# Mutating a nanobody against a Rotaria WWE domain-containing protein

The target is a WWE domain-containing protein from unclassified Rotaria.

Target sequence, possibly a single domain of the protein: MSGNPQWFWNASSDPFSKSEPPTWTPYSLADNAKIESAFQKGDTKVQLGNYVIHIRDHMQVNQNDFTRQRPIKRVE

Starting nanobody, numbered sequentially rather than by an antibody scheme: QVQLQESGGGLVQAGGSLRLSCAASGRTVSDFAMGWYRQAPGKERELVATIGRGGVIFYADSVRGRFTIARDNAKNTVYLQMNSLNPEDTAVYYCNAKYPNARLPPPEEYWGQGTQVTVSS

Co-folded model of the target and the binder:
């Protein structure tokens, strides 16, 4: 049983590469709490500054350029 | 290097439908975030729809519910199904491919030459 779920985003230069290993970077304490709160409430999205987190799609999306997307994950 | 060729534009009456195609060559469409943009005379080019490499789709508010973007990897083609067209949809429609490979640098970006859509009342 995990006490503190942590959300990560893939900071790799090509986050969809099959050959480049992912670079899982934790969200800040404040951002993590926002994502986790939205997740527990069943929200589909949460805004983090210039990014929108698509919770069900497991994706961070740049609000100013929707083509810039990065996988996220949750670890309990 | 990818090359993009749009097709499927034309003249259609208001309330009608068109399907635009964007055929890619040189590289596969799955390597890119793919998008459709449009530019009406005297206006800036604007985003219509995108599908990211992760599959998250976005639509401009003006087209949401009427337009559908789809990617067909087997045909190396991206489509824009446009329903319930109105005269304000009249524009040149451009296909765009972006390789968003880094947080900071500008991505590689490629454009087609465009296809005219004209919606008459």
């Amino acid at each position: 049983m995990s006490g503190n779920p942590q959300w990560f985003w893939n900071a790799s230069s090509d986050p969809f590469s099959k050959s480049e290993p992912p670079t899982w970077t934790p969200y800040s304490l404040a951002d993590n709490a926002k994502i986790e709160s939205a997740f527990q409430k069943g929200d589909t999205k949460v805004q983090l500054g210039n990014y929108v987190i698509h919770i069900r799609d497991h994706m961070q999306v740049n609000q100013n350029d929707f083509t810039r997307q990065r996988p996220i994950k949750r670890v309990e | 290097q990818v090359q993009l060729q749009e097709s499927g534009g034309g003249l259609v009456q208001a309330g009608g439908s068109l399907r635009l195609s964007c055929a890619a060559s040189g590289r596969t469409v799955s390597d890119f975030a793919m998008g459709w943009y449009r530019q009406a005379p005297g206006k800036e080019r604007e985003l219509v729809a995108t599908i990211g490499r992760g599959g998250v789709i976005f639509y401009a508010d003006s087209v949401r519910g009427r337009f559908t973007i789809a990617r067909d990897n087997a045909k190396n083609t991206v489509y824009l199904q446009m329903n319930s067209l109105n005269p304000e949809d009249t524009a040149v429609y451009y296909c765009n491919a972006k390789y968003p490979n880094a947080r900071l640098p500008p991505p590689e970006e490629y454009w087609g030459q465009g296809t005219q859509v004209t919606v008459s009342s």

Plausible as they may look, all the structures and binding effects here are computed, not measured.

## G52S and A102P

Pairing G52S with A102P in the binder is a predicted step back from the starting design. Originally, G52 in CDR2 just brushes target Q69, and A102 in CDR3 grazes target S13 and R70. The mutant cannot be placed on the target reliably, so there are no new contacts to compare. Serine may crowd a tight spot, or proline may distort its loop, but their effects can't be separated. The starting sequence remains the working design.

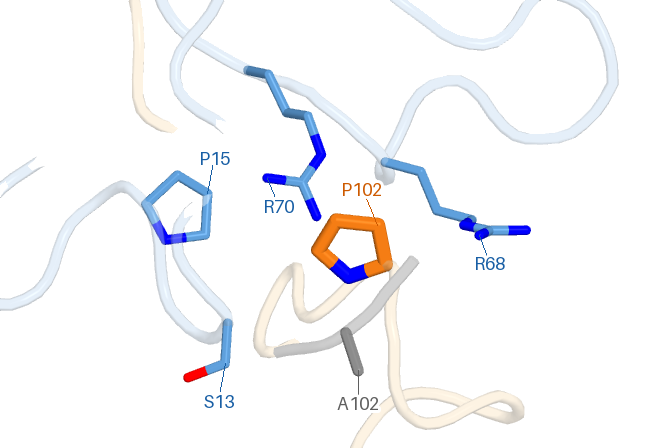
Binder mutation A102P near target S13, P15, R68 and R70, with the old side chain in gray, the new one in orange and target residues in blue. The close-ups each come from a single predicted structure, whose polar contacts are dashed; the text goes by what most predictions agree on, which may be fewer bonds.

## N101F and L104F

Together, N101F and L104F in CDR3 are expected to raise affinity for the target. Binder N101 has no steady partner, whereas F101 lies against target P15, F16, R68 and R70, where rings and long arginine side chains offer an aromatic group plenty of surface. Binder P100 also gains contact with target T67 and a backbone hydrogen bond to R68.

Position 104 makes no lasting contact with either side chain. That makes F101 the tempting explanation, but F104 could be acting through the shape of the loop. Both mutations go into the working design.

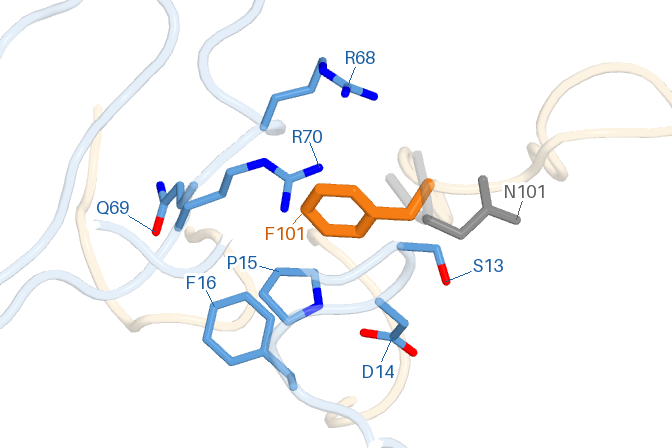
Binder mutation N101F with target S13 to F16 and R68 to R70.

## P100H

P100H registers as a possible affinity gain in the predictions. The proline in CDR3 touches target T67 and makes a backbone hydrogen bond to R68. Histidine rests against both and hydrogen bonds to T67, so a polar ring may suit the threonine's hydroxyl better.

Removing proline probably also lets the loop resettle. Binder A102 gains a backbone-to-backbone hydrogen bond with target S13, and binder T50 meets target T67. In exchange, binder K98 loses its salt bridge to target D65, and binder F101 leaves target P15 and F16. P100H is carried forward.

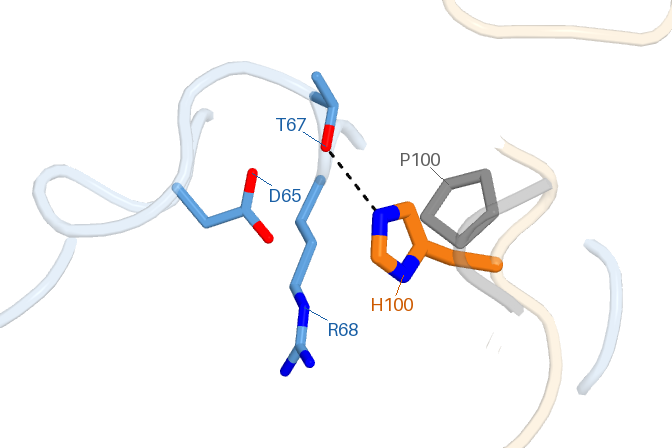
Binder mutation P100H beside target D65, T67 and R68.

## G54A

With G54A present, the binder's hold is predicted to loosen sharply. G54 in CDR2 makes a backbone hydrogen bond to target Q69, and the alanine mutant yields no trustworthy bound structure. Glycine can adopt backbone angles that other residues find costly, so the loop may need that freedom, or there may be no room for a methyl group. The glycine stays.

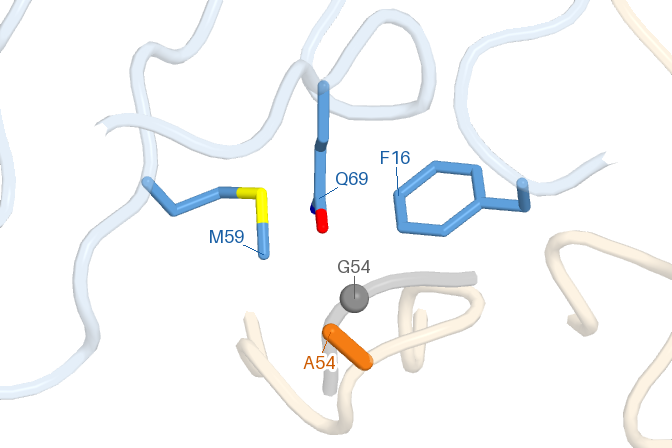
Binder mutation G54A near target F16, M59 and Q69.

## F58I

What F58I does to modelled binding is weaken it. Both side chains at this CDR2 position touch target F66, and framework residue L47 joins in on F66 in the mutant. However, binder T50 loses target T67, binder V56 loses target V61, and the backbone hydrogen bond from binder G54 to target Q69 disappears. The flat ring may seat CDR2 in a way that isoleucine cannot. The working design keeps F58.

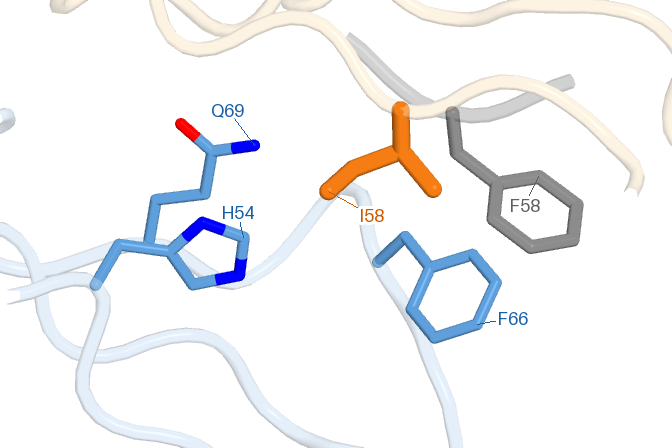
Binder mutation F58I with target H54, F66 and Q69.

## Y99N and F101D

The Y99N and F101D double mutant is a computed regression from the working design. Binder Y99 leans against target D14 and hydrogen bonds to it, while F101 by now only skims target S13 and D14. Neither replacement finds a stable partner. Asparagine is probably too short to stand in for tyrosine, and aspartate may be repelled by D14, though either mutation could account for the loss. Neither is kept.

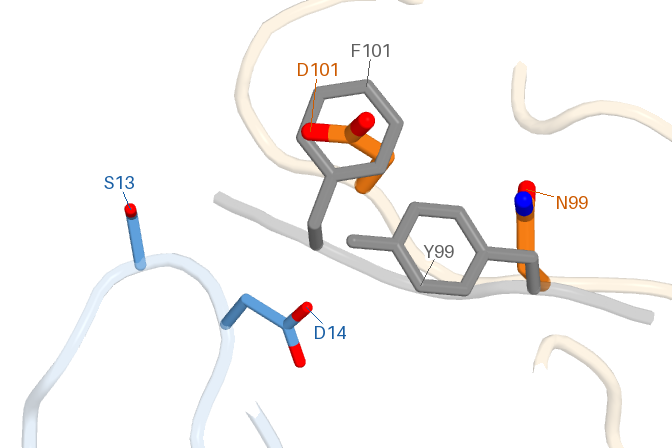
Binder mutations F101D and Y99N near target S13 and D14.

## R53L

R53L in CDR2 is expected to lower affinity. The arginine does two jobs, forming a salt bridge with target D14 and lying against target F16, and leucine can do only the nonpolar one. CDR3 shifts as well: F101 picks up target P15, F16 and R68, while H100 loses its packing against target T67 and A102 its backbone bond with target S13. The added packing apparently doesn't cover these losses, and R53 stays.

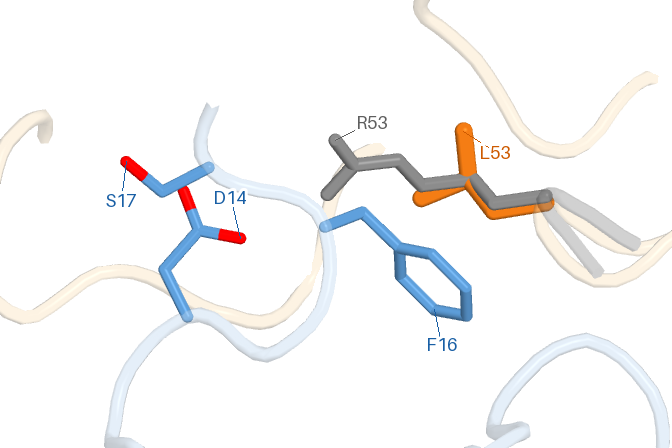
Binder mutation R53L beside target D14, F16 and S17.

## R53K

The predictions flag R53K as a possible affinity loss. Lysine keeps both the salt bridge to target D14 and the contact with target F16, so the contacts don't explain the result. Arginine's flat guanidinium group may fit a carboxylate and an aromatic ring better than lysine's amine does. The working design is unchanged.

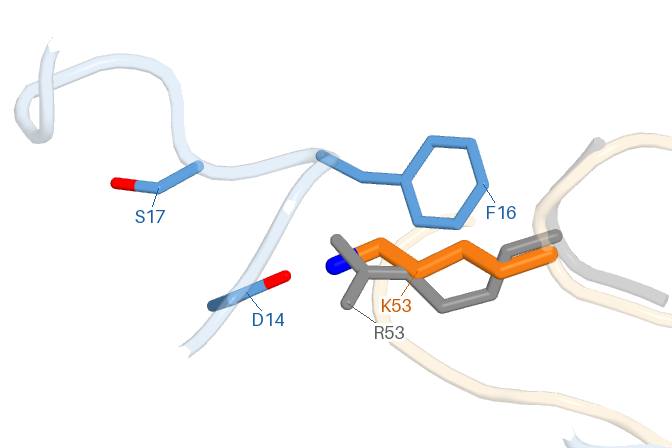
Binder mutation R53K beside target D14, F16 and S17.

## G52L

Once G52L is in place, the binder's modelled grip becomes far weaker. The glycine makes only glancing contact with target Q69, and with leucine no convincing complex emerges. A likely reading is that a side chain here collides with the target or bends CDR2 out of shape, so sparse contact need not mean spare room. G52 is retained.

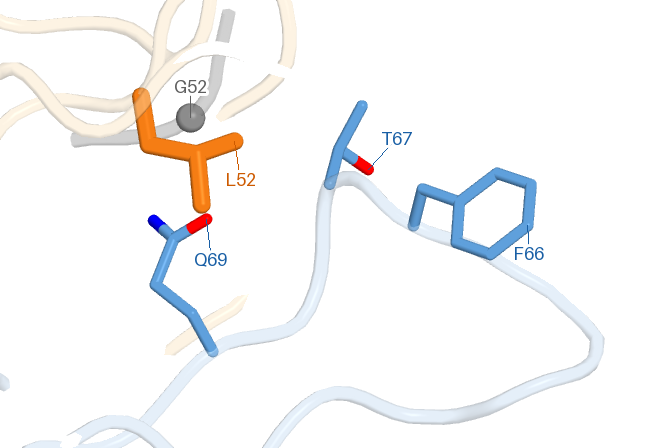
Binder mutation G52L near target F66, T67 and Q69.

## V56I

The predicted effect of V56I is to strengthen binding. Binder V56 in CDR2 nestles among target H54, D57, M59, V61 and Q69, with a backbone hydrogen bond to Q69. Isoleucine preserves all of this, and binder G55 gains its own backbone hydrogen bond to target Q69. The extra carbon probably fills this partly hydrophobic patch more fully while keeping valine's branching at the beta carbon. V56I joins the working design.

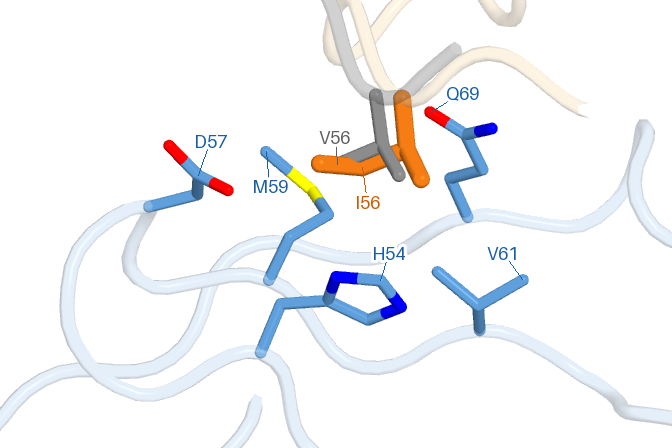
Binder mutation V56I among target H54, D57, M59, V61 and Q69.

## I56H

I56H comes out as a large predicted setback from the working design. Histidine reaches the same target residues as isoleucine and even adds a hydrogen bond to target D57, while binder L47 gains contact with target F66. But binder G54 and G55 both lose their backbone hydrogen bonds to target Q69. A polar ring may sit poorly against target M59 and V61 and push the neighbouring backbone out of position. I56 stays.

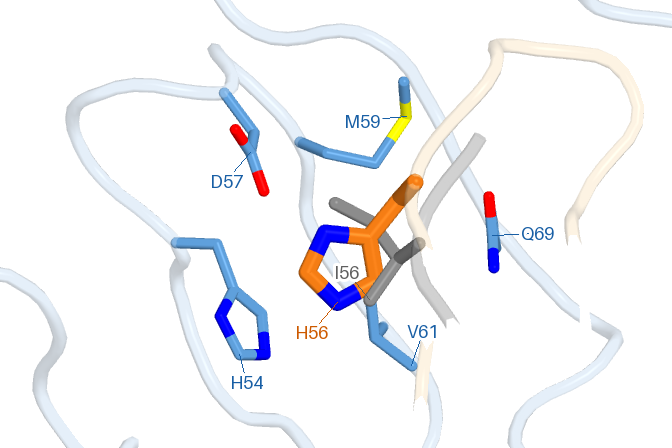
Binder mutation I56H among target H54, D57, M59, V61 and Q69.

## I56L and Y99H

Combining I56L with Y99H is expected to lower affinity greatly. Leucine keeps its backbone bond to target Q69 and still touches H54, D57 and M59, but no longer fits against V61 or Q69. Binder F58 picks up target H54 and V61, while binder G54 and G55 again lose their bonds to target Q69. In CDR3, H99 keeps the hydrogen bond to target D14 but lacks tyrosine's packing.

This fits a preference for beta branching at binder position 56, although Y99H may share the blame. Both mutations are dropped.

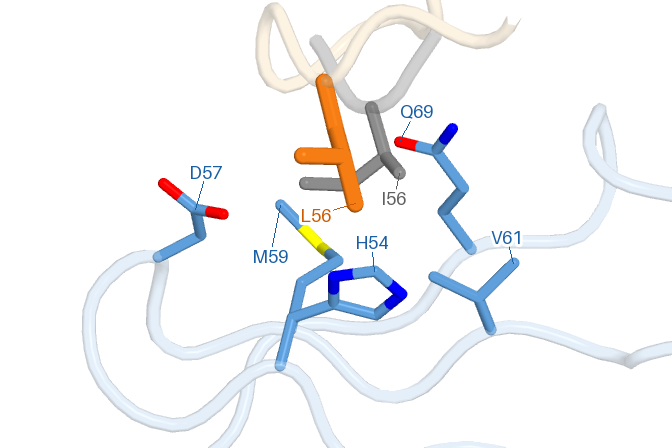
Binder mutation I56L among target H54, D57, M59, V61 and Q69.

## A33D

For A33D, the computed warning is a possible large loss of affinity. A33 in CDR1 sets its methyl group against target T67, and the aspartate mutant has no dependable binding mode. Putting a larger, charged group into a close contact probably costs both space and hydration. The working design keeps alanine.

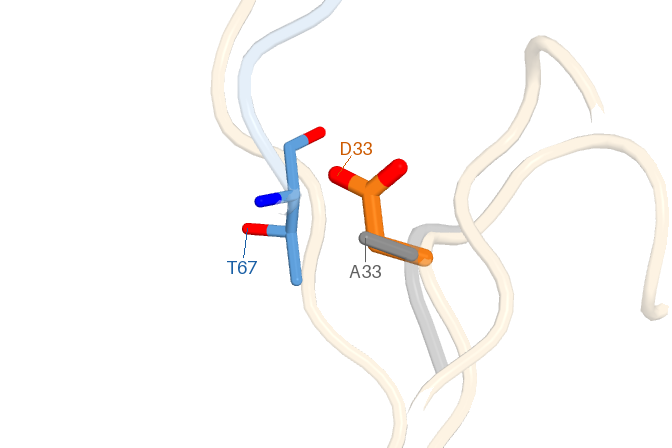
Binder mutation A33D next to target T67.

## R53K and F58P

With both R53K and F58P present, the binder's hold is predicted to slacken. K53 still touches target F16, but this time the salt bridge to D14 is gone. P58 stays against target F66. Binder G54 and G55 lose their bonds to target Q69, and binder Y99 loses its hydrogen bond to target D14.

New contacts don't make up the difference: binder L47 meets target F66, binder F101 meets target P15, and binder K98 forms a salt bridge with target D65. Proline may disturb the backbone, but R53K was already unfavourable alone, so the share of each is unclear. Neither is adopted.

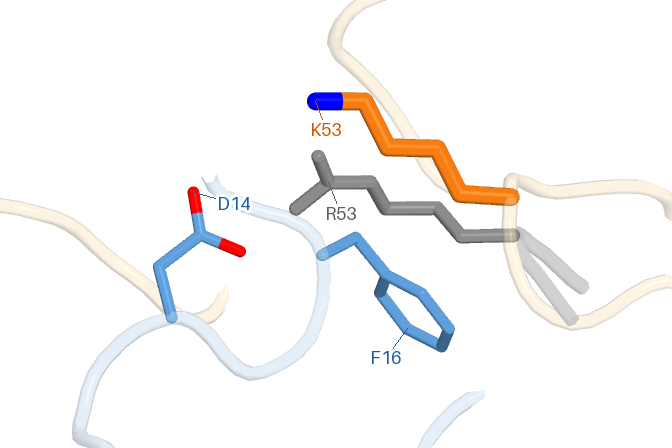
Binder mutation R53K with target D14 and F16.

## F101N

What F101N does, by restoring the original residue, is strengthen predicted binding. In the working design, F101 only grazes target S13 and D14. Asparagine settles against S13, and binder R103 gains a hydrogen bond to the same serine.

This needn't contradict the earlier gain, when N101F arrived with L104F and position 100 was still proline. After P100H the phenylalanine lost its contacts with target P15 and F16, so a smaller polar residue plausibly suits its surroundings better. F101N is carried forward.

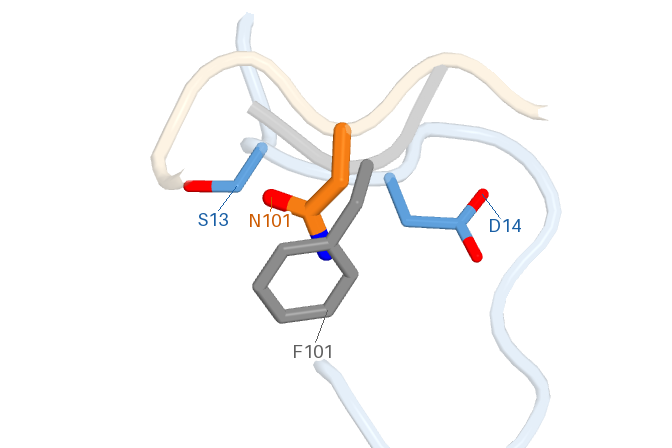
Binder mutation F101N near target S13 and D14.

## A33L

A33L is a major predicted regression from the working design. Alanine fits against target T67, whereas the leucine mutant cannot be positioned with any confidence. Since a charged and a hydrophobic replacement both fare so poorly, size is the likeliest common problem. A33 stays.

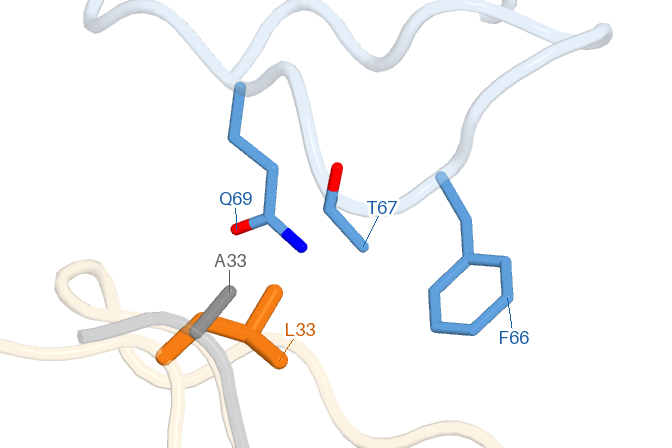
Binder mutation A33L near target F66, T67 and Q69.

## The resulting design: V56I, P100H and L104F

The best design overall carries V56I, P100H and L104F, with position 101 back to asparagine. It is predicted to bind far better than the starting nanobody, and its interface is modelled with confidence.

Final sequence: QVQLQESGGGLVQAGGSLRLSCAASGRTVSDFAMGWYRQAPGKERELVATIGRGGIIFYADSVRGRFTIARDNAKNTVYLQMNSLNPEDTAVYYCNAKYHNARFPPPEEYWGQGTQVTVSS

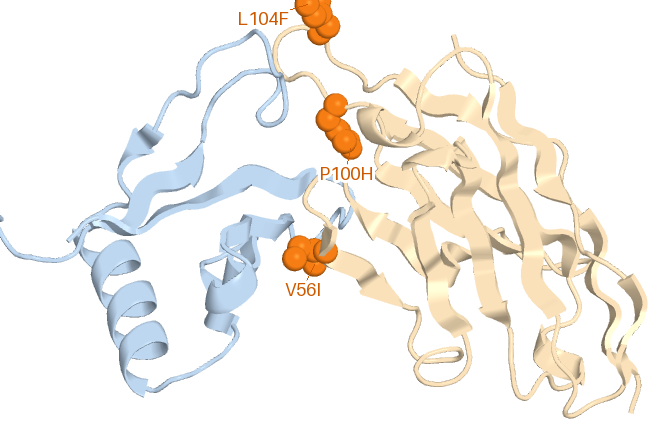
The whole final complex, with the target in pale blue, the binder in pale orange and the side chains changed by V56I, P100H and L104F as orange spheres.

## What this target wants from a binder

In CDR2, the predictions favor a beta-branched hydrophobic residue at position 56, isoleucine over valine, against target H54, D57, M59, V61 and Q69. They also favor a loop whose backbone at G54, G55 and I56 hydrogen bonds to target Q69. On either side, binder position 53 does best with arginine, which engages target D14 and F16, and position 58 with phenylalanine, which meets target F66.

In CDR3, the favored side chains can hydrogen bond: Y99 at target D14, H100 at target T67 and R68, and, alongside H100, N101 at target S13. Binder A102 and R103 also bond to S13, and R103 forms a salt bridge with target E20. Binder F104 has no steady contact and is never tested alone, so its value is unknown.

Above all, the predictions argue against enlarging binder A33, G52 or G54, and against histidine at 56. They also disfavor replacing R53, even with lysine, or giving up the ring at 58. Leucine at 56 and substitutes for Y99 look risky too, though they appear only in double mutants.